Designing a nanobody against a DUF1819 protein

How does a binder grip a surface where charged side chains lie among oily ones? Covering a hydrophobic patch is usually favorable, but burying a neighboring charge or backbone group without a partner is costly. This site on a DUF1819 domain-containing protein from Halanaerobiales poses that problem across helices, strands and loops.

The target sequence, possibly one domain of the protein: MKGFDRPLKPEWVYEMIQRLEVGDKLSEHKEELDEVLKELTGKTGKRKVRTVIGRYFLKDLDKPRQRSVQDSLIFRLIKEQQLDEVKPVMLFNLLVKAPILQYFSEQLFNLYERQQEINAAFLRKKAYQRIGERDIARRSLRNFLSTLTDFGILQQQDRKIFIWNKRLIVNEENFINFLKLYSKFYLKSPQISLNDLPEYLLFYFDLPNVREIAQKYNNVHWDYTRRLQAAIVTLY

The starting nanobody: QLQLVESGGGLVQAGGSLRLSCTASGSTFNIGWFRQGPGKEREFVAVISWLWDRAYYVDSVKGRFTISRDNAKNTLYLQMNSLKSEDTAVYYCAAVTLSGRNFDYWGKGTRVTVSS

Predicted structure:
């Protein structure tokens, strides 16, 4: 399982993307991008953050050898919207593209209620048992919790204790974009069973009514079909 | 502001063919064709998905109509074969942006009349 090697701040991703256009070669923009990362003191740290941001926000996940900014759903969304508006979509984009972050999110949902404190030492023990790679598990969990904190999902109380913040509000338009990201990168299918959406979304996000959105945007973004207990959208 | 311009409409005999074109002034996410027959509500005909690079059709036109896209020309096409009198309508090119609630960008339409 690929580790999550650096924590991300939504401000870093947002500001980098404002300085880039589709087709730009990242190697030709290092100085501009490193200015966004000026709070980091080391060249290695800046390079690794640029690499993680490039992987999840700037390049096709299926074509990692590309050196230029790709025309992608998440790039367009970040260009179009204000940071606070697009922040939930940025976080969900990470989640659908990084299986290790999906695993950590499921562990939070399975182990905690939202009124409970999160103990990082306990989670690290569980992650080691599952992943089997002690350094990868420790580093990736630390970076995951730090990233959730920077996105406003968690608040760190001390070195090992995190508490839940208010859920991030997802408007109707961005819930459509959640479904697009989920379809493209998690399911790899245009067809979504709405009953099968990841339950941990309700821990992070204040979502619109799923059934109402499915009906409202029928024949705009998808074909919506109901059969007995199944509610299915087939994205265009 | 995104502008859509249709062309290719006209009068055709039943069983005949027409090709409609729609030129876009900029990039779109989902773009497609709708039609409105006399005294009827506007209805979906076909869309091409940017996300899945796939075409979707209303059942009544499957096998007869083909939607395609030329990204170099920012042009959408609708090839209409085996035309029927019920295909008589004003055909509209329409697009939605990523943040759009609806198909918010519409051309002025091009009229297709199918005679027997």
């Amino acid at each position: 399982m690929k580790g999550f090697d650096r924590p991300l701040k939504p401000e870093w991703v947002y500001e980098m993307i404002q300085r880039l256009e589709v087709g730009d070669k990242l190697s030709e923009h290092k100085e501009e991008l490193d200015e966004v990362l000026k709070e980091l003191t080391g060249k290695t740290g800046k390079r690794k953050v640029r690499t993680v941001i490039g992987r999840y926000f700037l390049k096709d996940l299926d074509k990692p050898r590309q050196r230029s900014v790709q025309d992608s759903l998440i790039f367009r969304l970040i260009k179009e919207q204000q940071l606070d508006e697009v922040k939930p979509v940025m976080l969900f984009n990470l989640l659908v593209k990084a299986p290790i972050l999906q695993y950590f999110s499921e562990q939070l949902f399975n182990l905690y209620e939202r009124q409970q404190e999160i103990n990082a030492a306990f989670l690290r023990k569980k992650a080691y048992q599952r992943i089997g790679e002690r350094d990868i598990a420790r580093r990736s969990l630390r970076n995951f919790l730090s990233t959730l904190t920077d996105f406003g999902i968690l608040q760190q109380q001390d070195r090992k204790i995190f508490i839940w913040n208010k859920r991030l509000i997802v408007n109707e338009e961005n819930f459509i974009n959640f479904l697009k990201l989920y379809s493209k990168f998690y399911l790899k299918s245009p067809q979504i069973s709405l009953n099968d959406l990841p339950e941990y979304l309700l821990f992070y996000f204040d979502l619109p009514n799923v059934r109402e959105i499915a009906q409202k945007y029928n024949n705009v973004h998808w074909d919506y079909t109901r059969r007995l207990q199944a509610a299915i959208v087939t994205l265009y | 502001q995104l502008q859509l311009v249709e062309s290719g409409g006209g009068l055709v005999q039943a069983g005949g063919s027409l090709r409609l074109s729609c030129t876009a002034s900029g990039s779109t996410f989902n773009i497609g064709w709708f039609r409105q027959g006399p005294g009827k509500e506007r209805e979906f005909v076909a869309v091409i998905s940017w996300l899945w690079d796939r075409a979707y059709y209303v059942d009544s036109v499957k096998g007869r109509f083909t939607i395609s896209r030329d990204n170099a020309k920012n042009t959408l096409y609708l090839q209409m074969n085996s035309l029927k009198s019920e295909d008589t309508a004003v055909y509209y090119c329409a697009a939605v942006t990523l943040s759009g609630r609806n198909f918010d960008y519409w051309g002025k339409g091009t009229r297709v009349t199918v005679s027997s």

All structures and binding effects here are computed, not measured. Residues are numbered sequentially along each chain, not by an antibody scheme. Each candidate is made from the baseline, the best design so far, and compared with it.

The binder's Phe29 rests on target Lys180, while its Arg101 lies against target Tyr217, near the like charge of Lys216. What follows from the swaps Phe29Leu and Arg101Val?

Prediction: The modelled interaction gets stronger, and both swaps enter the baseline. Leu29 only grazes target Lys180. Val101 meets target Glu173, Ile176 and Tyr217, and takes over from binder Gly100 in making a backbone hydrogen bond to target His221. Relief of charge repulsion may help, though neither swap is tested alone.

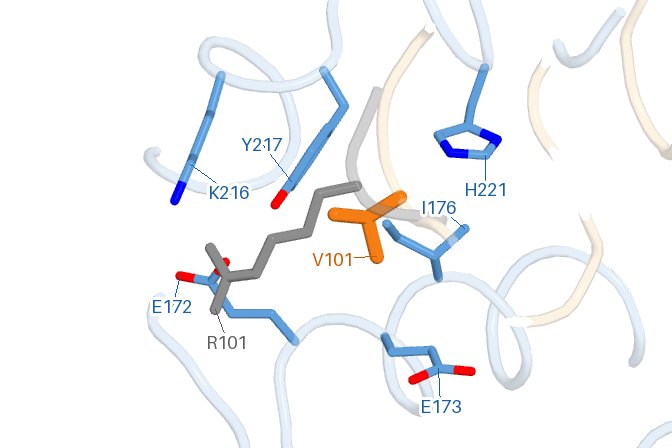
Arg101Val near target Glu173, Ile176, Lys216, Tyr217 and His221, with the old side chain gray, the new one orange and target residues blue. Dashes in these pictures mark polar contacts in a single prediction; the text counts only contacts that most of the models share.

Binder Val47 touches target Tyr236, and binder Phe103 touches target Val220. How does a candidate with Val47Ile and Phe103Ile fare?

Prediction: It is far less likely to bind, by the model, and is dropped. It has no reliable placement on the target, so contacts cannot explain the result. Staying hydrophobic is apparently not enough for this pair.

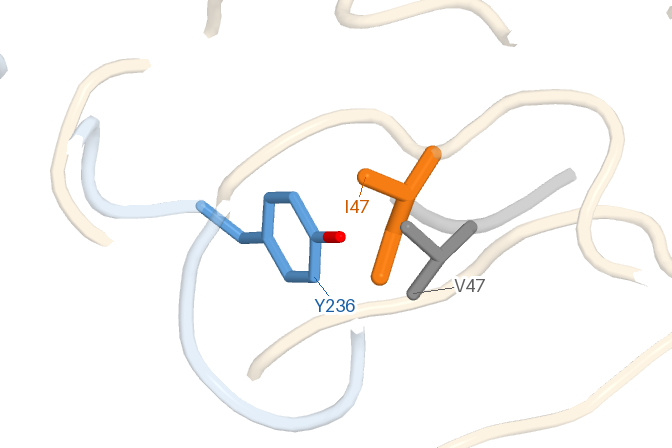
Val47Ile beside target Tyr236.

Binder Ser27 brushes target Arg76. Binder Trp52 hydrogen-bonds to target Ser183 and nestles against it, Lys184, Lys188, Ser189, Pro190 and Tyr236. What do Ser27Glu and Trp52Phe do together?

Prediction: They make a much poorer predicted binder, with no dependable bound structure, and the baseline stands. Phenylalanine lacks tryptophan's ring NH and some of its area, which may matter, but the added charge could also contribute.

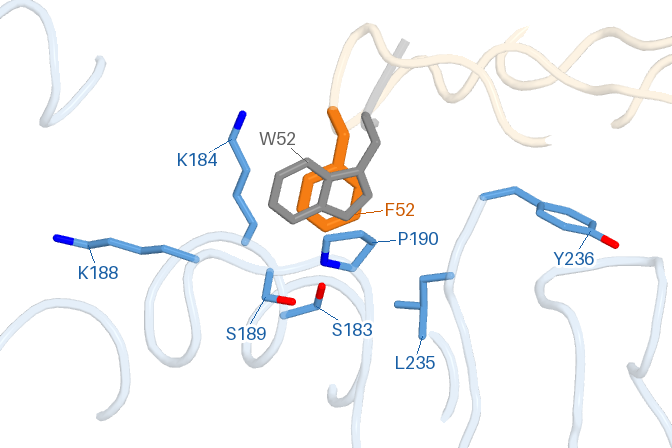
Trp52Phe among target Ser183, Lys184, Pro190 and Tyr236.

The binder's Trp50 covers target Asp71, Ser72, Leu73 and Arg76. What happens when Trp50Arg trades its rings for a flexible, charged chain?

Prediction: The candidate is predicted to bind better and becomes the baseline. Arg50 has no steady target contact. However, binder Leu51 and Trp52 now reach target Leu235, and Trp52 pairs its backbone with that of target Tyr236, while binder Ser49 loses its hydrogen bond there. Removing the bulky rings may let the loop settle differently.

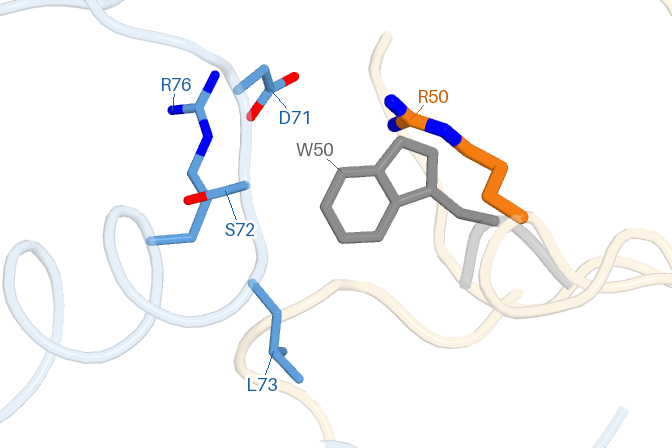
Trp50Arg with target Asp71, Ser72, Leu73 and Arg76.

Binder Arg50 has no lasting partner, whereas binder Ser99 hydrogen-bonds to target Glu80. Where do Arg50Met and Ser99Asn lead?

Prediction: The result is far inferior by the score, and neither swap is kept. Met50 also lacks a steady contact and Asn99 still bonds to target Glu80, so the contacts leave the decline unexplained.

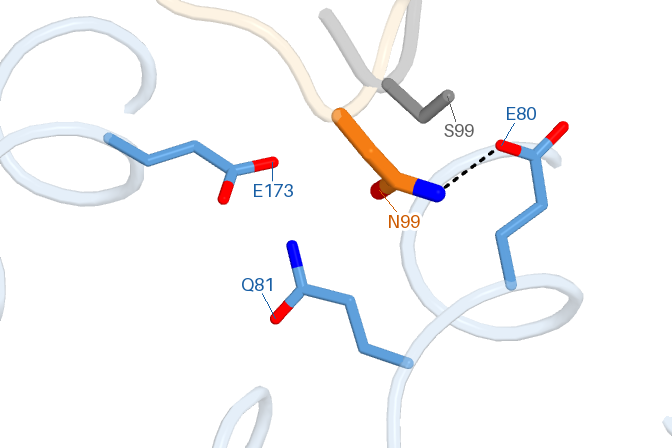
Ser99Asn near target Glu80, Gln81 and Glu173.

Binder Val101 now sits against target Glu173 and Tyr217, its backbone bonded to target His221. What does the larger side chain of Val101Phe bring?

Prediction: The modelled interaction gets weaker, so valine stays. Phe101 keeps the same partners, but binder Arg54 loses its packing and hydrogen bond with target Thr234. The extra bulk may shift the binder while reaching nothing new.

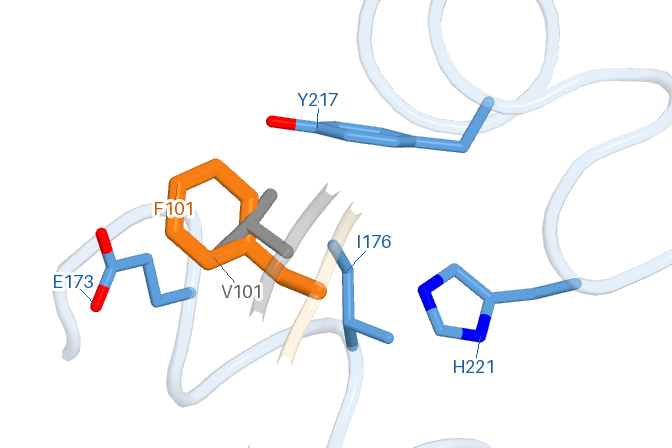
Val101Phe with target Glu173, Ile176, Tyr217 and His221.

Binder Leu51 leans on target Lys180, Lys184 and Leu235, with a backbone hydrogen bond to Lys184. How does its isomer compare, in Leu51Ile?

Prediction: This candidate is predicted to bind far worse and is set aside. Ile51 retains the hydrogen bond and the contact with target Lys180, but no longer packs against Lys184 or Leu235. Branching nearer the backbone probably fits less well between the target's leucine and the hydrocarbon stems of its lysines.

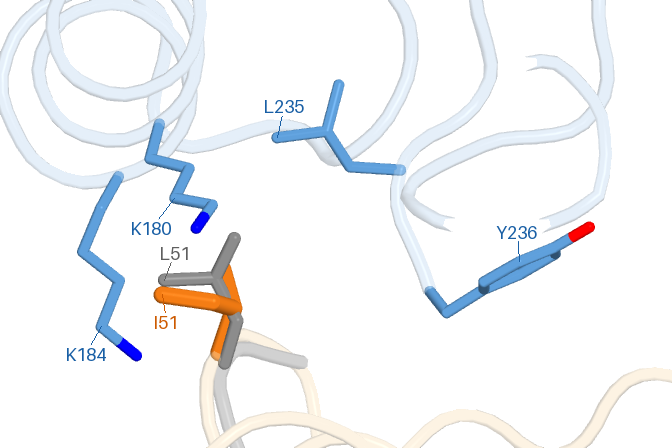
Leu51Ile among target Lys180, Lys184, Leu235 and Tyr236.

The ring of binder Phe103 lies on target Val220. What is the effect of Phe103His?

Prediction: By the model, binding is much less likely, and phenylalanine remains. No trustworthy complex emerges, but a smaller, more polar ring is plausibly a poor match for a valine.

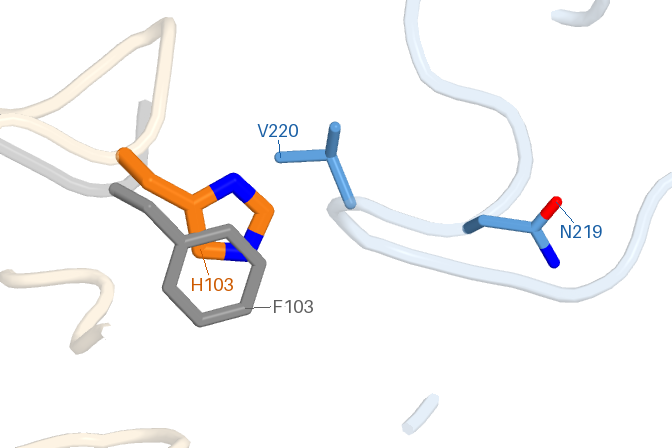
Phe103His beside target Asn219 and Val220.

Binder Ser49 sits against target Tyr236. What comes of lengthening and charging it with Ser49Arg?

Prediction: The candidate is a far poorer predicted binder and is discarded. Its position on the target is uncertain, so crowding where serine fits is only a possible explanation.

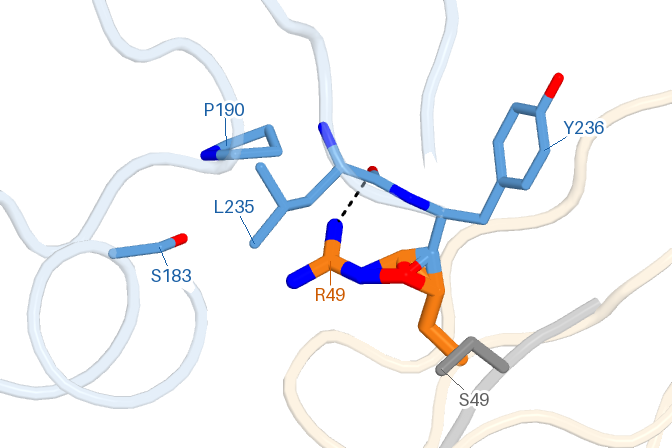
Ser49Arg near target Ser183, Pro190, Leu235 and Tyr236.

Binder Trp52 hydrogen-bonds to target Ser183 and Tyr236 amid broad packing, while binder Val96 only skims target Val220 and His221. How do Trp52Met and Val96His change matters?

Prediction: The pair is predicted to bind much worse, leaving the baseline unchanged. The model finds no convincing arrangement. Methionine cannot reproduce tryptophan's flat surface or ring hydrogen bond, although its effect cannot be separated from histidine's.

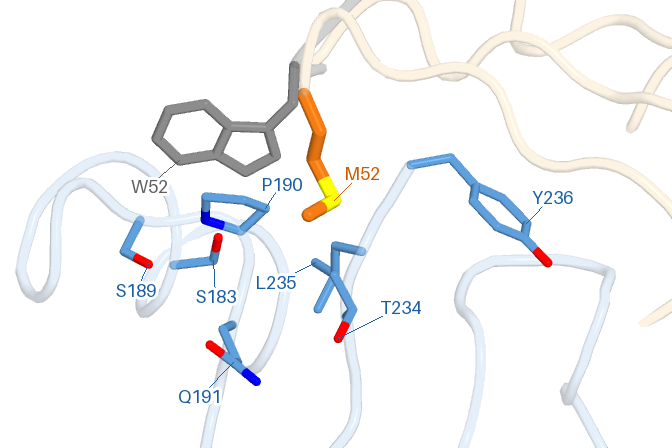
Trp52Met, laid onto the earlier design's pose, with target Ser183, Pro190, Leu235 and Tyr236.

Binder Ala55 makes no persistent contact with the target. What does Ala55Pro do?

Prediction: It yields a better predicted binder and is carried forward. Pro55 has no steady contact either, so contacts do not account for the gain. Proline restricts the backbone and may hold its neighbors in a useful shape.

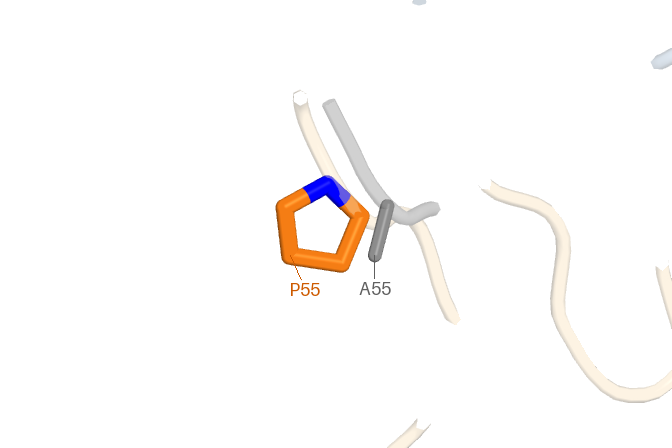
Ala55Pro, with no target residue close enough to draw.

Binder Trp52 still bonds to target Ser183 and Tyr236 and lines the target loop from Lys188 to Pro190. Binder Leu98 now touches target Asp71, Ser72, Leu73 and Arg76. What about Trp52Phe with Leu98Phe?

Prediction: The modelled interaction gets much weaker, and both swaps are dropped. Phe52 keeps most of the packing but loses target Lys188 and both hydrogen bonds, while Phe98 loses target Asp71 and Ser72. Binder Arg50 gains a salt bridge to target Asp71, but binder Arg54 loses one to target Asp223. Either swap could be disturbing the fit.

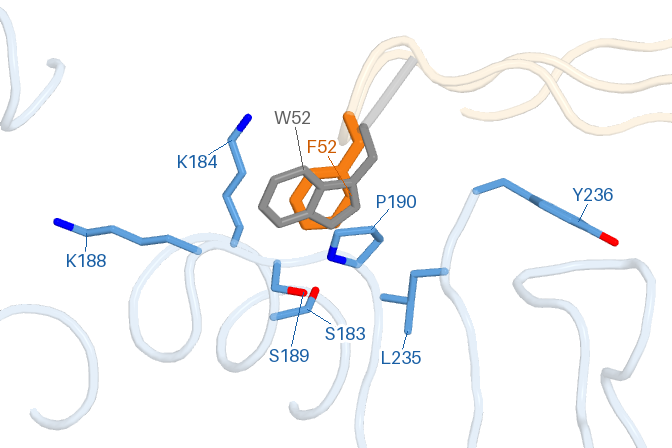
Trp52Phe with target Ser183, Lys188, Pro190 and Tyr236.

Binder Leu98 spans target Asp71, Ser72, Leu73 and Arg76, a patch bearing both kinds of charge. How does Leu98Arg do there?

Prediction: By the score it is far inferior, so leucine is retained. Arg98 touches only target Leu73 and Arg76 and forms no salt bridge with Asp71. Phenylalanine loses the same contacts, which suggests that leucine's shape matters beyond its lack of charge.

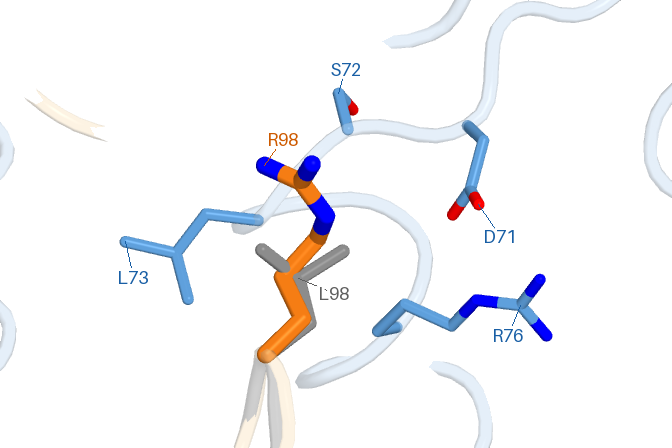
Leu98Arg against target Asp71, Ser72, Leu73 and Arg76.

Binder Ser99 touches target Arg76 and hydrogen-bonds to target Glu80. What happens when Ser99Tyr moves the hydroxyl out onto a ring?

Prediction: The candidate is far less likely to bind, by the model, and serine stays. Tyr99 lies against target Glu80 without the hydrogen bond, and binder Asp53 and Arg54 lose bonds to target Tyr236, Asp223 and Thr234. The ring may displace the binder. The Glu80 bond alone seems no guarantee, since the Asn99 candidate keeps it and also falls well behind.

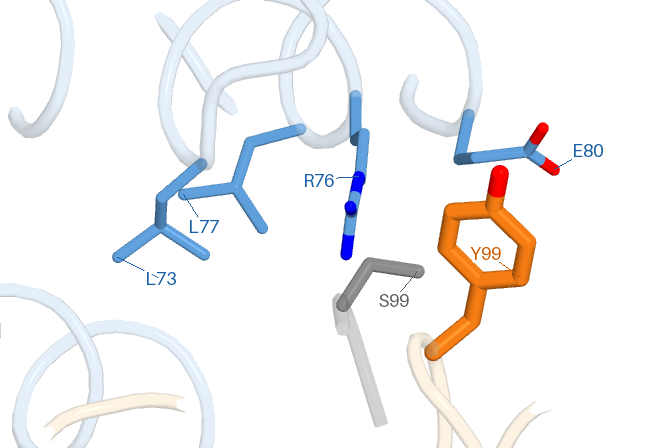
Ser99Tyr near target Leu73, Arg76, Leu77 and Glu80.

The best design overall carries Phe29Leu, Trp50Arg, Ala55Pro and Arg101Val. It is predicted to bind far better than the start, with a confidently modelled interface.

Its sequence: QLQLVESGGGLVQAGGSLRLSCTASGSTLNIGWFRQGPGKEREFVAVISRLWDRPYYVDSVKGRFTISRDNAKNTLYLQMNSLKSEDTAVYYCAAVTLSGVNFDYWGKGTRVTVSS

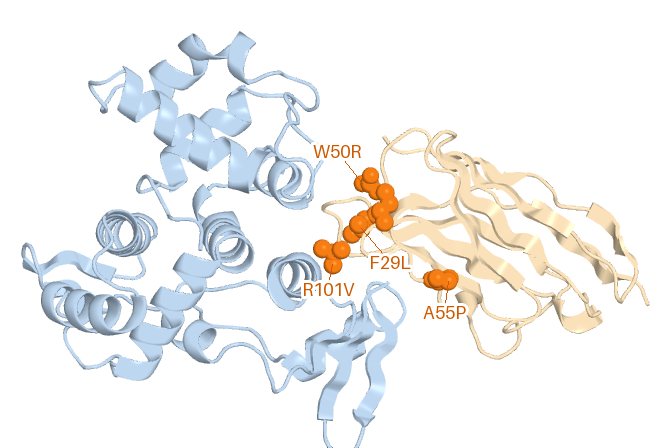
The final complex, with the target pale blue, the binder pale orange and side chains that differ from the start as orange spheres.

What does this target want? The predictions favor a binder loop fitted closely around target Lys180 to Pro190 and Thr234 to Tyr236. Binder Leu51 supplies a particular branched shape, Trp52 a broad ring that can donate a hydrogen bond, and Arg54, never itself swapped, a salt bridge to target Asp223. Arg50 and Pro55 are favored nearby in the binder despite lacking steady contacts.

Elsewhere, the predictions favor binder Leu98 by target Leu73, a small Ser99 at target Glu80, a compact, neutral Val101 by target Ile176, and a nonpolar Phe103 ring on target Val220. They argue against arginine at binder positions 49 and 98, large rings at 50, 99 and 101, a polar ring at 103, and even the modest change to isoleucine at 51.